Biochemist: How does a binder grip a site that mixes a strand's backbone groups with charged, polar and greasy side chains? Our target is large ribosomal subunit protein uL22, from the Terrabacteria group.

Target: MEVKAIIKGVRISPIKLRLTADMIRGKSVSEAKNIVNNYNSKPARIIKKALDSVVANAVNNNKLDENKLYVKEVRIDMGQVLKRRVPGSRGSIDKNDHRTSHVVIVVDEK

Starting 70-residue minibinder: DDDDEETTIIIEAPLLKGPAKDLTEEEKQNIADNIRKVLDEDDDFRFVITVEPSDDDDEYTITITPILYN

Predicted structure:
């Protein structure tokens, strides 16, 4: 059973997020929690919150065994907080193109 | 421009039993509480947890939205 978490609106560059993502990809959730708890950075804290949320859902709501859970996938996508595909409907409100990232974390049972 | 509070977490997961649209309010509250108790570690992170059926009848969406706190 896969459980997916999507973090939207992360105002951290994808490069910095990928560093944390690479550290936890493929790890058990216990190891991943340990890694993000020991790495005191803003990317690690954001990923920690998402990881804790998805694990809490898997364990507490779906009754999965935390010891069998692992981080199956972590993707970092460029956020599209405002796309200008349709011209002019809401104008140019983003003076800096608020560069955000989306983080997708997939947790599965081994 | 240092507002870290815009980050929203969305959890998509299949239900263990029954279609998602059959969730009672008590079940939704229990789902949210089971996540809130893990996340409610300090006063710097406050949030609202919403549980809604997704468009896929076999899934539900949990949205964790930070609260702007004065």
């Amino acid at each position: 059973m896969e459980v997916k978490a999507i973090i939207k609106g992360v105002r951290i560059s994808p490069i910095k997020l990928r560093l944390t993502a690479d550290m936890i990809r493929g790890k058990s959730v216990s190891e991943a929690k340990n890694i993000v708890n020991n790495y005191n950075s803003k990317p690690a804290r954001i990923i920690k919150k998402a990881l804790d949320s998805v694990v809490a859902n898997a364990v507490n709501n779906n009754k999965l065994d935390e010891n069998k859970l692992y981080v199956k996938e972590v993707r970092i996508d460029m956020g599209q907080v405002l796309k200008r595909r349709v011209p002019g409907s809401r104008g140019s409100i983003d003076k800096n193109d608020h560069r955000t990232s989306h983080v997708v974390i997939v947790v599965d049972e081994k | 421009d240092d507002d870290d509070e815009e980050t929203t977490i969305i959890i998509e997961a299949p239900l263990l039993k029954g279609p998602a649209k059959d969730l009672t309010e008590e079940e939704k509250q229990n789902i949210a509480d089971n996540i809130r108790k893990v996340l409610d570690e300090d006063d710097d992170f406050r949030f609202v947890i919403t549980v809604e059926p997704s468009d896929d009848d076999d899934e539900y969406t949990i949205t964790i939205t930070p609260i702007l706190y004065n």

Structural biologist: All structures and outcomes here are computed from modelled complexes, not measured. Each candidate is built on the reference, the best design so far, and only improvements carry forward. Residues are the binder's unless assigned to the target.

Biochemist: Where does I9V with I10F and K37I stand against the starting reference?

Structural biologist: Far behind, by prediction. Originally I9 rests against target K49 and A50, I10 pairs backbones with target I6, and K37 grazes target N60. No reliable pose remains, perhaps because the strand fits less well.

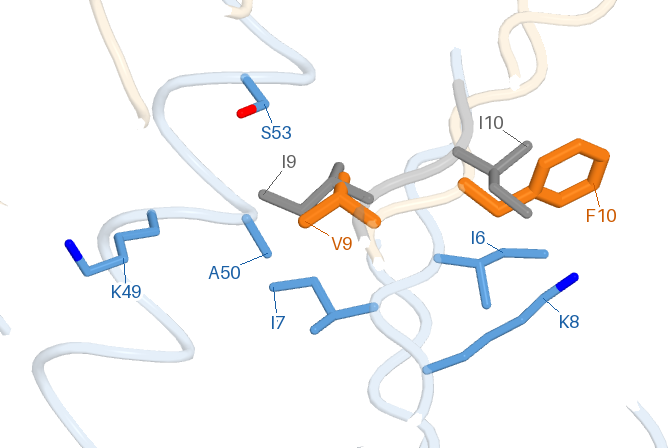
I9V and I10F (old side chains gray, new orange) beside target I6, K8, K49 and A50 (blue). Dashes in these pictures mark polar contacts in a single prediction; the text goes by what most predictions agree on, which may be fewer bonds.

Biochemist: Does T7F with E12Q and P66M bind more tightly or more loosely?

Structural biologist: More tightly in the model, making it the reference. F7 settles against target I7 and I46, which threonine only brushed, and M66 newly reaches target K49. Q12 loses the salt bridge to target K4 but keeps the backbone bond. Added nonpolar contact plausibly helps, though no change is isolated.

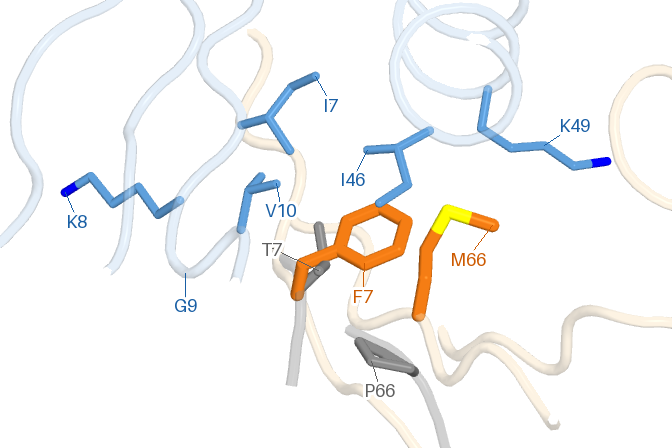
T7F and P66M beside target I7, I46 and K49.

Biochemist: Do L16P, N30E and S54G strengthen binding?

Structural biologist: No; predicted binding roughly matches the reference. Position 16 trades packing against target N62 for a glancing contact with target N61. Position 30 stays marginal, and 54 stays off the interface.

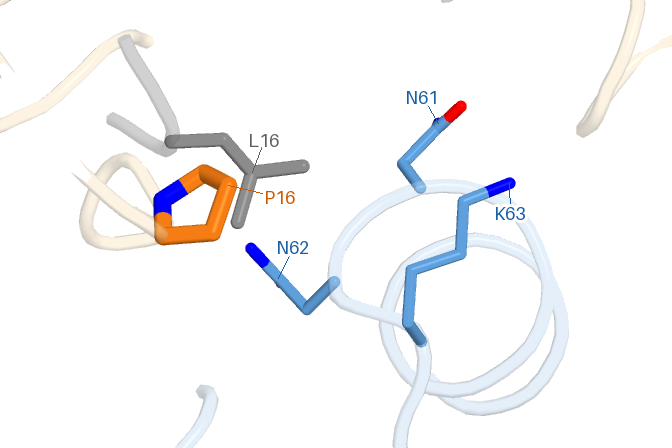
L16P beside target N61 and N62.

Biochemist: Is E5L with F7Q, L39N and F45Y a gain-of-binding candidate?

Structural biologist: No, it is expected to lose binding. L5 gives up a salt bridge to target K42, and Q7 only skims target I7 and I46. These losses may outweigh N39's new hydrogen bond to target S53. Y45 preserves packing against target K49.

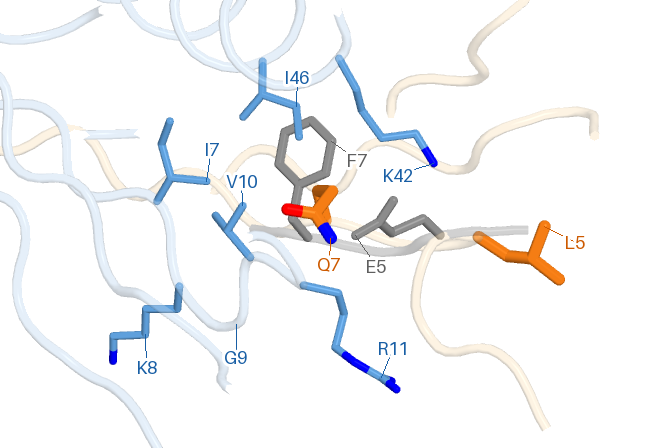
F7Q and E5L beside target I7, K42 and I46.

Biochemist: Are D1S, L16P, E41K and F45Q together favourable or unfavourable?

Structural biologist: Strongly favourable, by prediction, and all carry forward. Q45 keeps phenylalanine's packing against target K49 and adds a hydrogen bond, while D42 and D44 gain salt bridges to target K48 and K49, respectively. Polar partners seem to suit these lysines, although D42 also nears like-charged target D52. P16 leaves target N62, and positions 1 and 41 make no lasting contact. Credit belongs to the set.

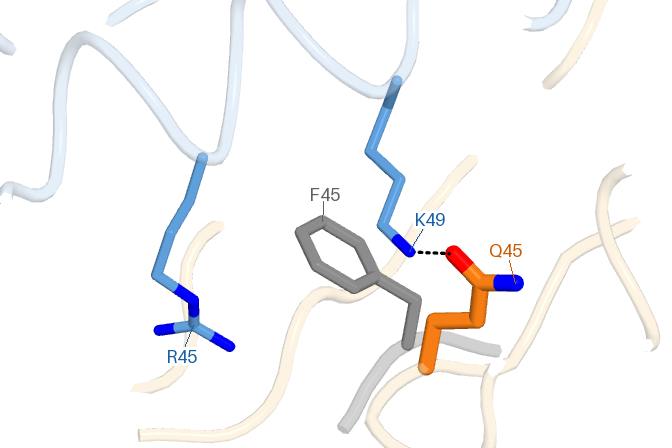
F45Q beside target R45 and K49.

Biochemist: Where do F7M, I10M, A13V and I35E place the next candidate?

Structural biologist: Far behind the reference in predicted binding. The pose shifts: position 10 pairs with target K8 instead of target I6, M7 moves toward target V10, and I9 leaves target K49 and A50. E35 hydrogen-bonds to target S53 but loses target N57. The strand appears to slip out of register.

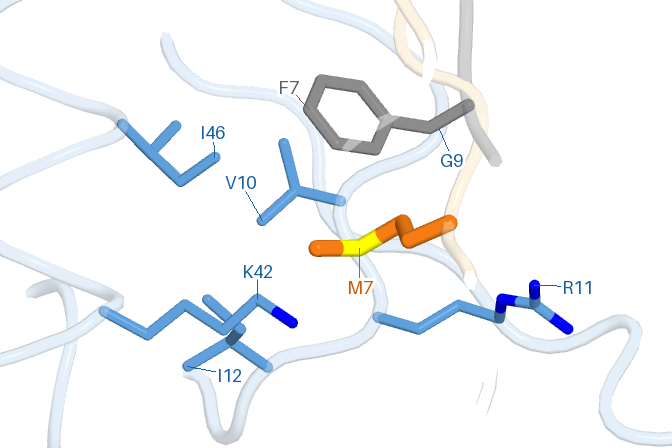
F7M beside target V10, R11, I12, K42 and I46, with the old binder laid onto the new pose.

Biochemist: Is binding tighter or looser with F7L, I9Y and D44Q?

Structural biologist: Much looser, as modelled. Y9 adds contacts, but L7 abandons target I7, I46 and K49 for target V10. Neutral Q44 loses the salt bridges to target R45 and K49. Either loss could matter.

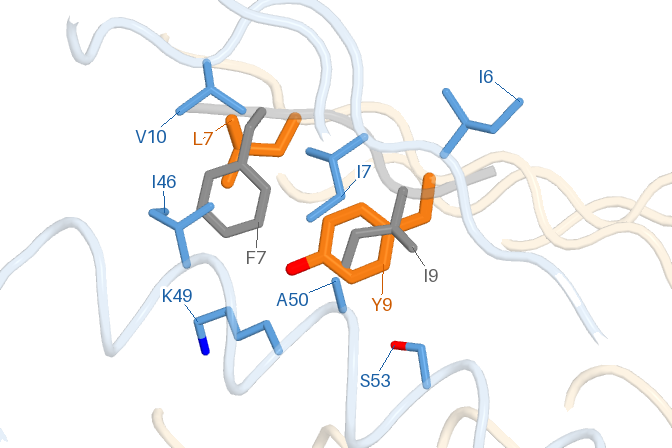
I9Y and F7L beside target I7, V10, K49 and A50.

Biochemist: Does K37R bring stronger binding?

Structural biologist: No; computed binding is about level. Either basic side chain merely grazes target N60, so there seems little to gain.

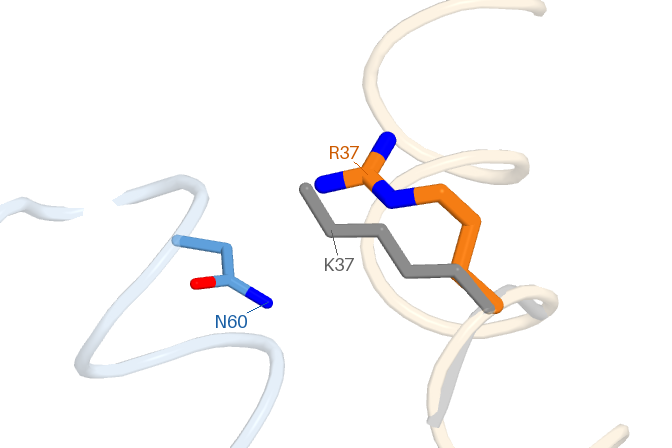
K37R beside target N60.

Biochemist: Should L68F count as a gain?

Structural biologist: No, the predicted loss is large. Leucine lies against target R45, and the ring also reaches target I46 and K49. However, F7 loses target K49, and D42 loses its bridge to target K48. The extra bulk may disturb its neighbours.

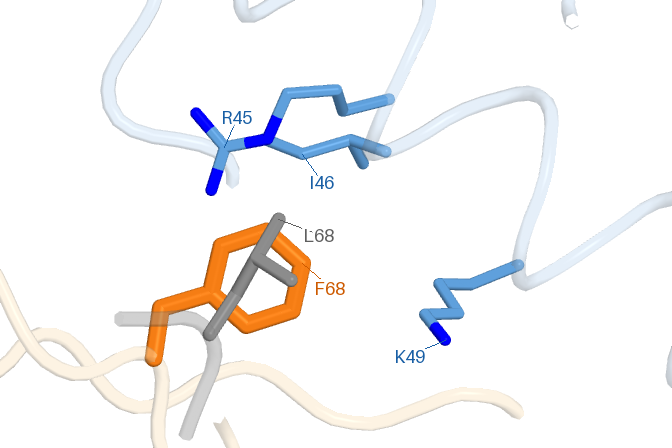
L68F beside target R45, I46 and K49.

Biochemist: Is E5Q with I9D, L39K and D44Y favourable or unfavourable?

Structural biologist: Very unfavourable in the prediction, with no dependable pose. The acids that bridged to target K42, R45 and K49 are gone, and a charge replaces I9 beside target A50, where shedding water would probably be costly.

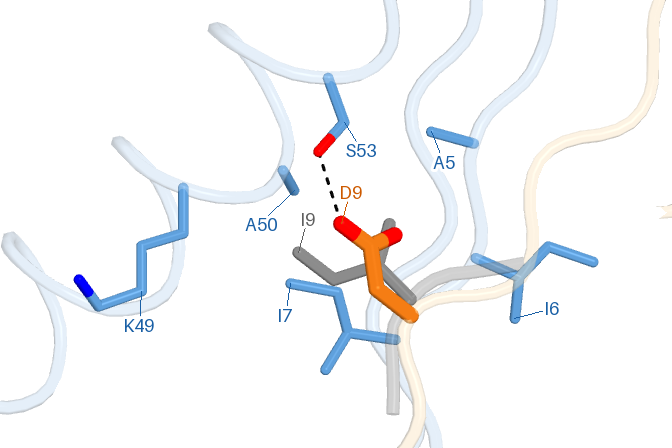
I9D beside target I7, K49 and A50.

Biochemist: Where does F7I with K37R, D40E and M66P stand?

Structural biologist: Well behind the reference, as computed. Position 7 keeps target I7 but loses target I46 and K49, and P66 also lets go of that lysine. R37 and E40 make no stable contact, so lost packing is a likelier cause, alongside D42's broken salt bridges.

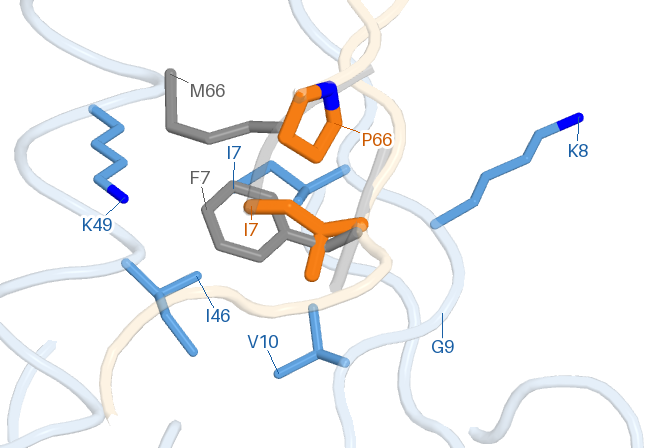
F7I and M66P beside target I7, I46 and K49.

Biochemist: Do E5Q, I10V, L68F and Y69H tighten or loosen binding?

Structural biologist: They are predicted to loosen it greatly. Q5 loses the bridge to target K42, V10 keeps its backbone pairing but leaves target K8, and H69 drops a backbone bond to target R45. L68F, damaging alone, may explain much of this.

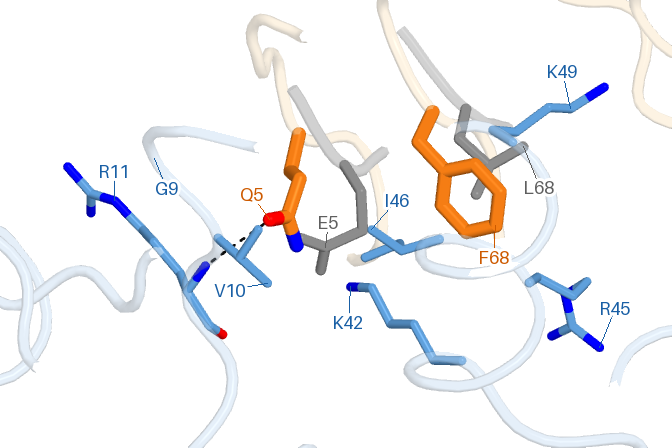
E5Q and L68F beside target K42, R45 and I46.

Biochemist: Does stronger binding follow from E5G, I10T and I31M?

Structural biologist: No, modelled binding weakens sharply. Glycine has no side chain for target K42 and I46, and T10 loses packing against target K8. M31 retains the contacts with target N61, which points toward the strand changes.

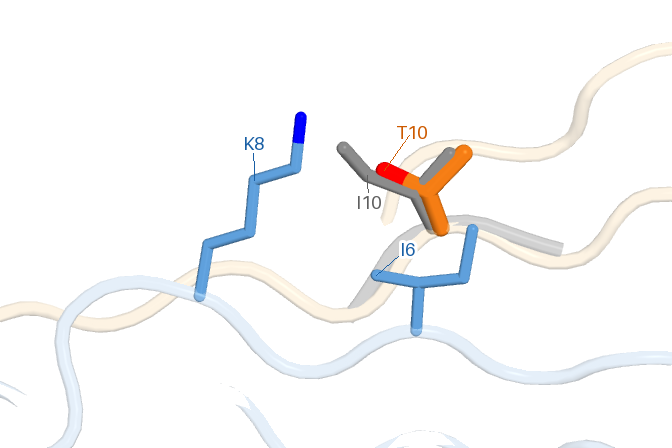
I10T beside target I6 and K8.

Biochemist: Is P19L a gain-of-binding change?

Structural biologist: Yes, it gains predicted binding and becomes the reference. Neither side chain at this loop position steadily touches the target. P16 now nestles against target N61 and Q45 loses packing against target K49, but the contacts don't explain the gain.

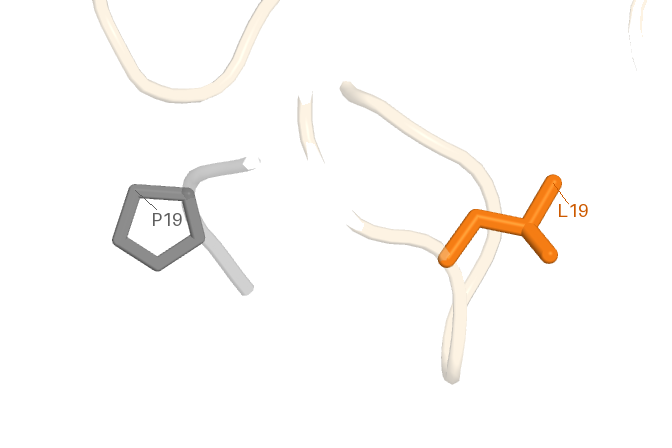
P19L, with the old binder laid onto the new pose and no target residue close enough to draw.

Biochemist: Are I9S, A13M, I35D and D44Q favourable or unfavourable?

Structural biologist: Highly unfavourable, by prediction; no trustworthy pose emerges. Small polar groups replace the isoleucines covering target K49, A50, S53 and N57, and D44's charge disappears. That probably undermines the hold on the target helix.

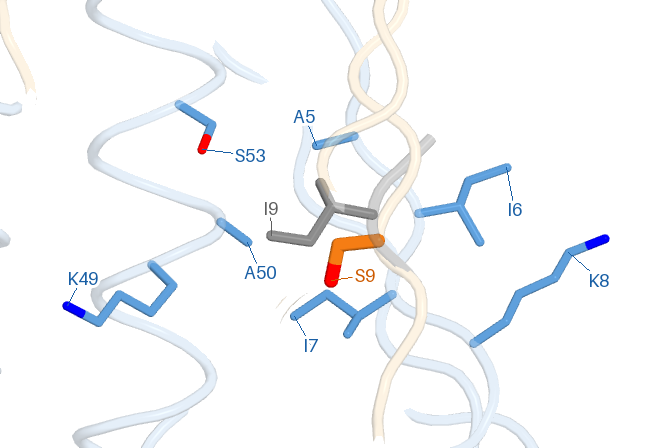
I9S beside target K49, A50 and S53, with the candidate laid onto the earlier pose.

Biochemist: Where does F7L with Q12H and K37I fall?

Structural biologist: Behind the reference, in the model. L7 holds target I7 and I46 but not target K49, which also loses its bridge from D42. H12's added packing against target K4 and I6 apparently cannot compensate, and position 37 remains peripheral.

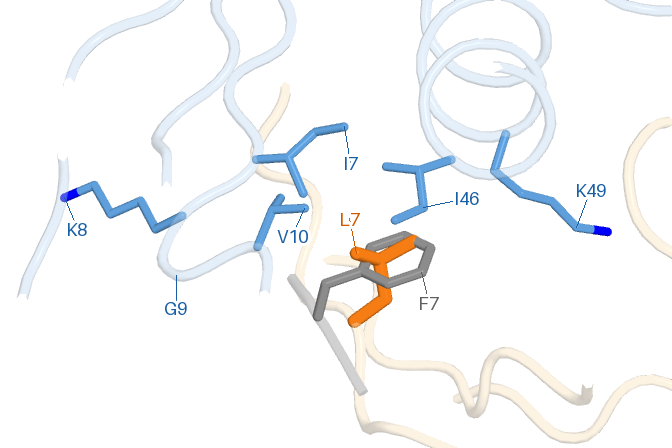
F7L beside target I7, I46 and K49.

Biochemist: Does E5D with F7M and P16S bind more tightly or more loosely?

Structural biologist: Far more loosely, the prediction says. D5 trades packing against target I46 for a bridge to target K42, M7 misses target K49, and S16 leaves target N61. P14's backbone bond to target N62 also goes. Both ends of the strand may be less secure.

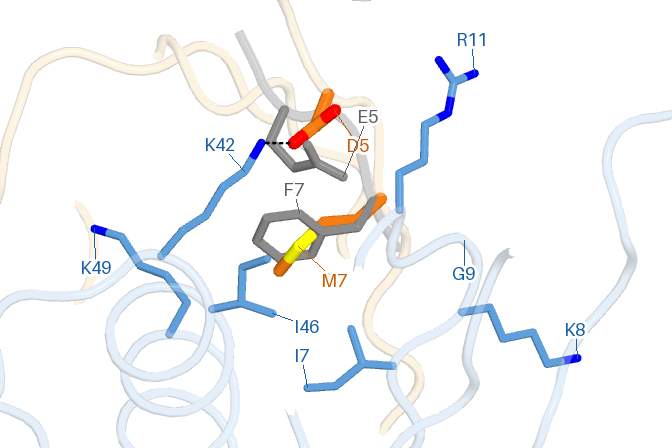
F7M and E5D beside target I7, K42, I46 and K49.

Biochemist: Which design is best overall?

Structural biologist: The one carrying D1S, T7F, E12Q, L16P, P19L, E41K, F45Q and P66M. It is predicted to bind far better than the start, with a confidently modelled interface.

Final design: SDDDEEFTIIIQAPLPKGLAKDLTEEEKQNIADNIRKVLDKDDDQRFVITVEPSDDDDEYTITITMILYN

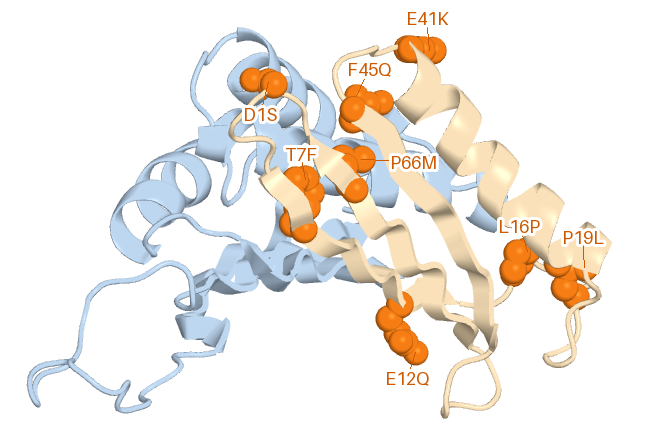
The final complex, with the target pale blue, the binder pale orange and changed side chains as orange spheres.

Biochemist: What does this target want from a binder?

Structural biologist: The predictions favour a strand whose positions 8, 10 and 12 pair backbones with target K8, I6 and K4. Its nonpolar side chains cover the adjoining surface: aromatic F7 on target I7, I46 and K49, I9 on target K49 and A50, and I11 on target S53 and V54. From the binder's helix, I31, I35 and V38 extend the packing, while N34's amide suits target N60 and N61.

Around target R45, K48 and K49, the models favour acids at 42 and 44, a hydrogen-bonding glutamine at 45, and nonaromatic packing from M66 and L68.

They argue against phenylalanine at 68, despite its added contacts. They also discourage replacing E5, F7, I9 or I10, neutralising D44, or putting an acid at 35, though those lessons come only from combined changes.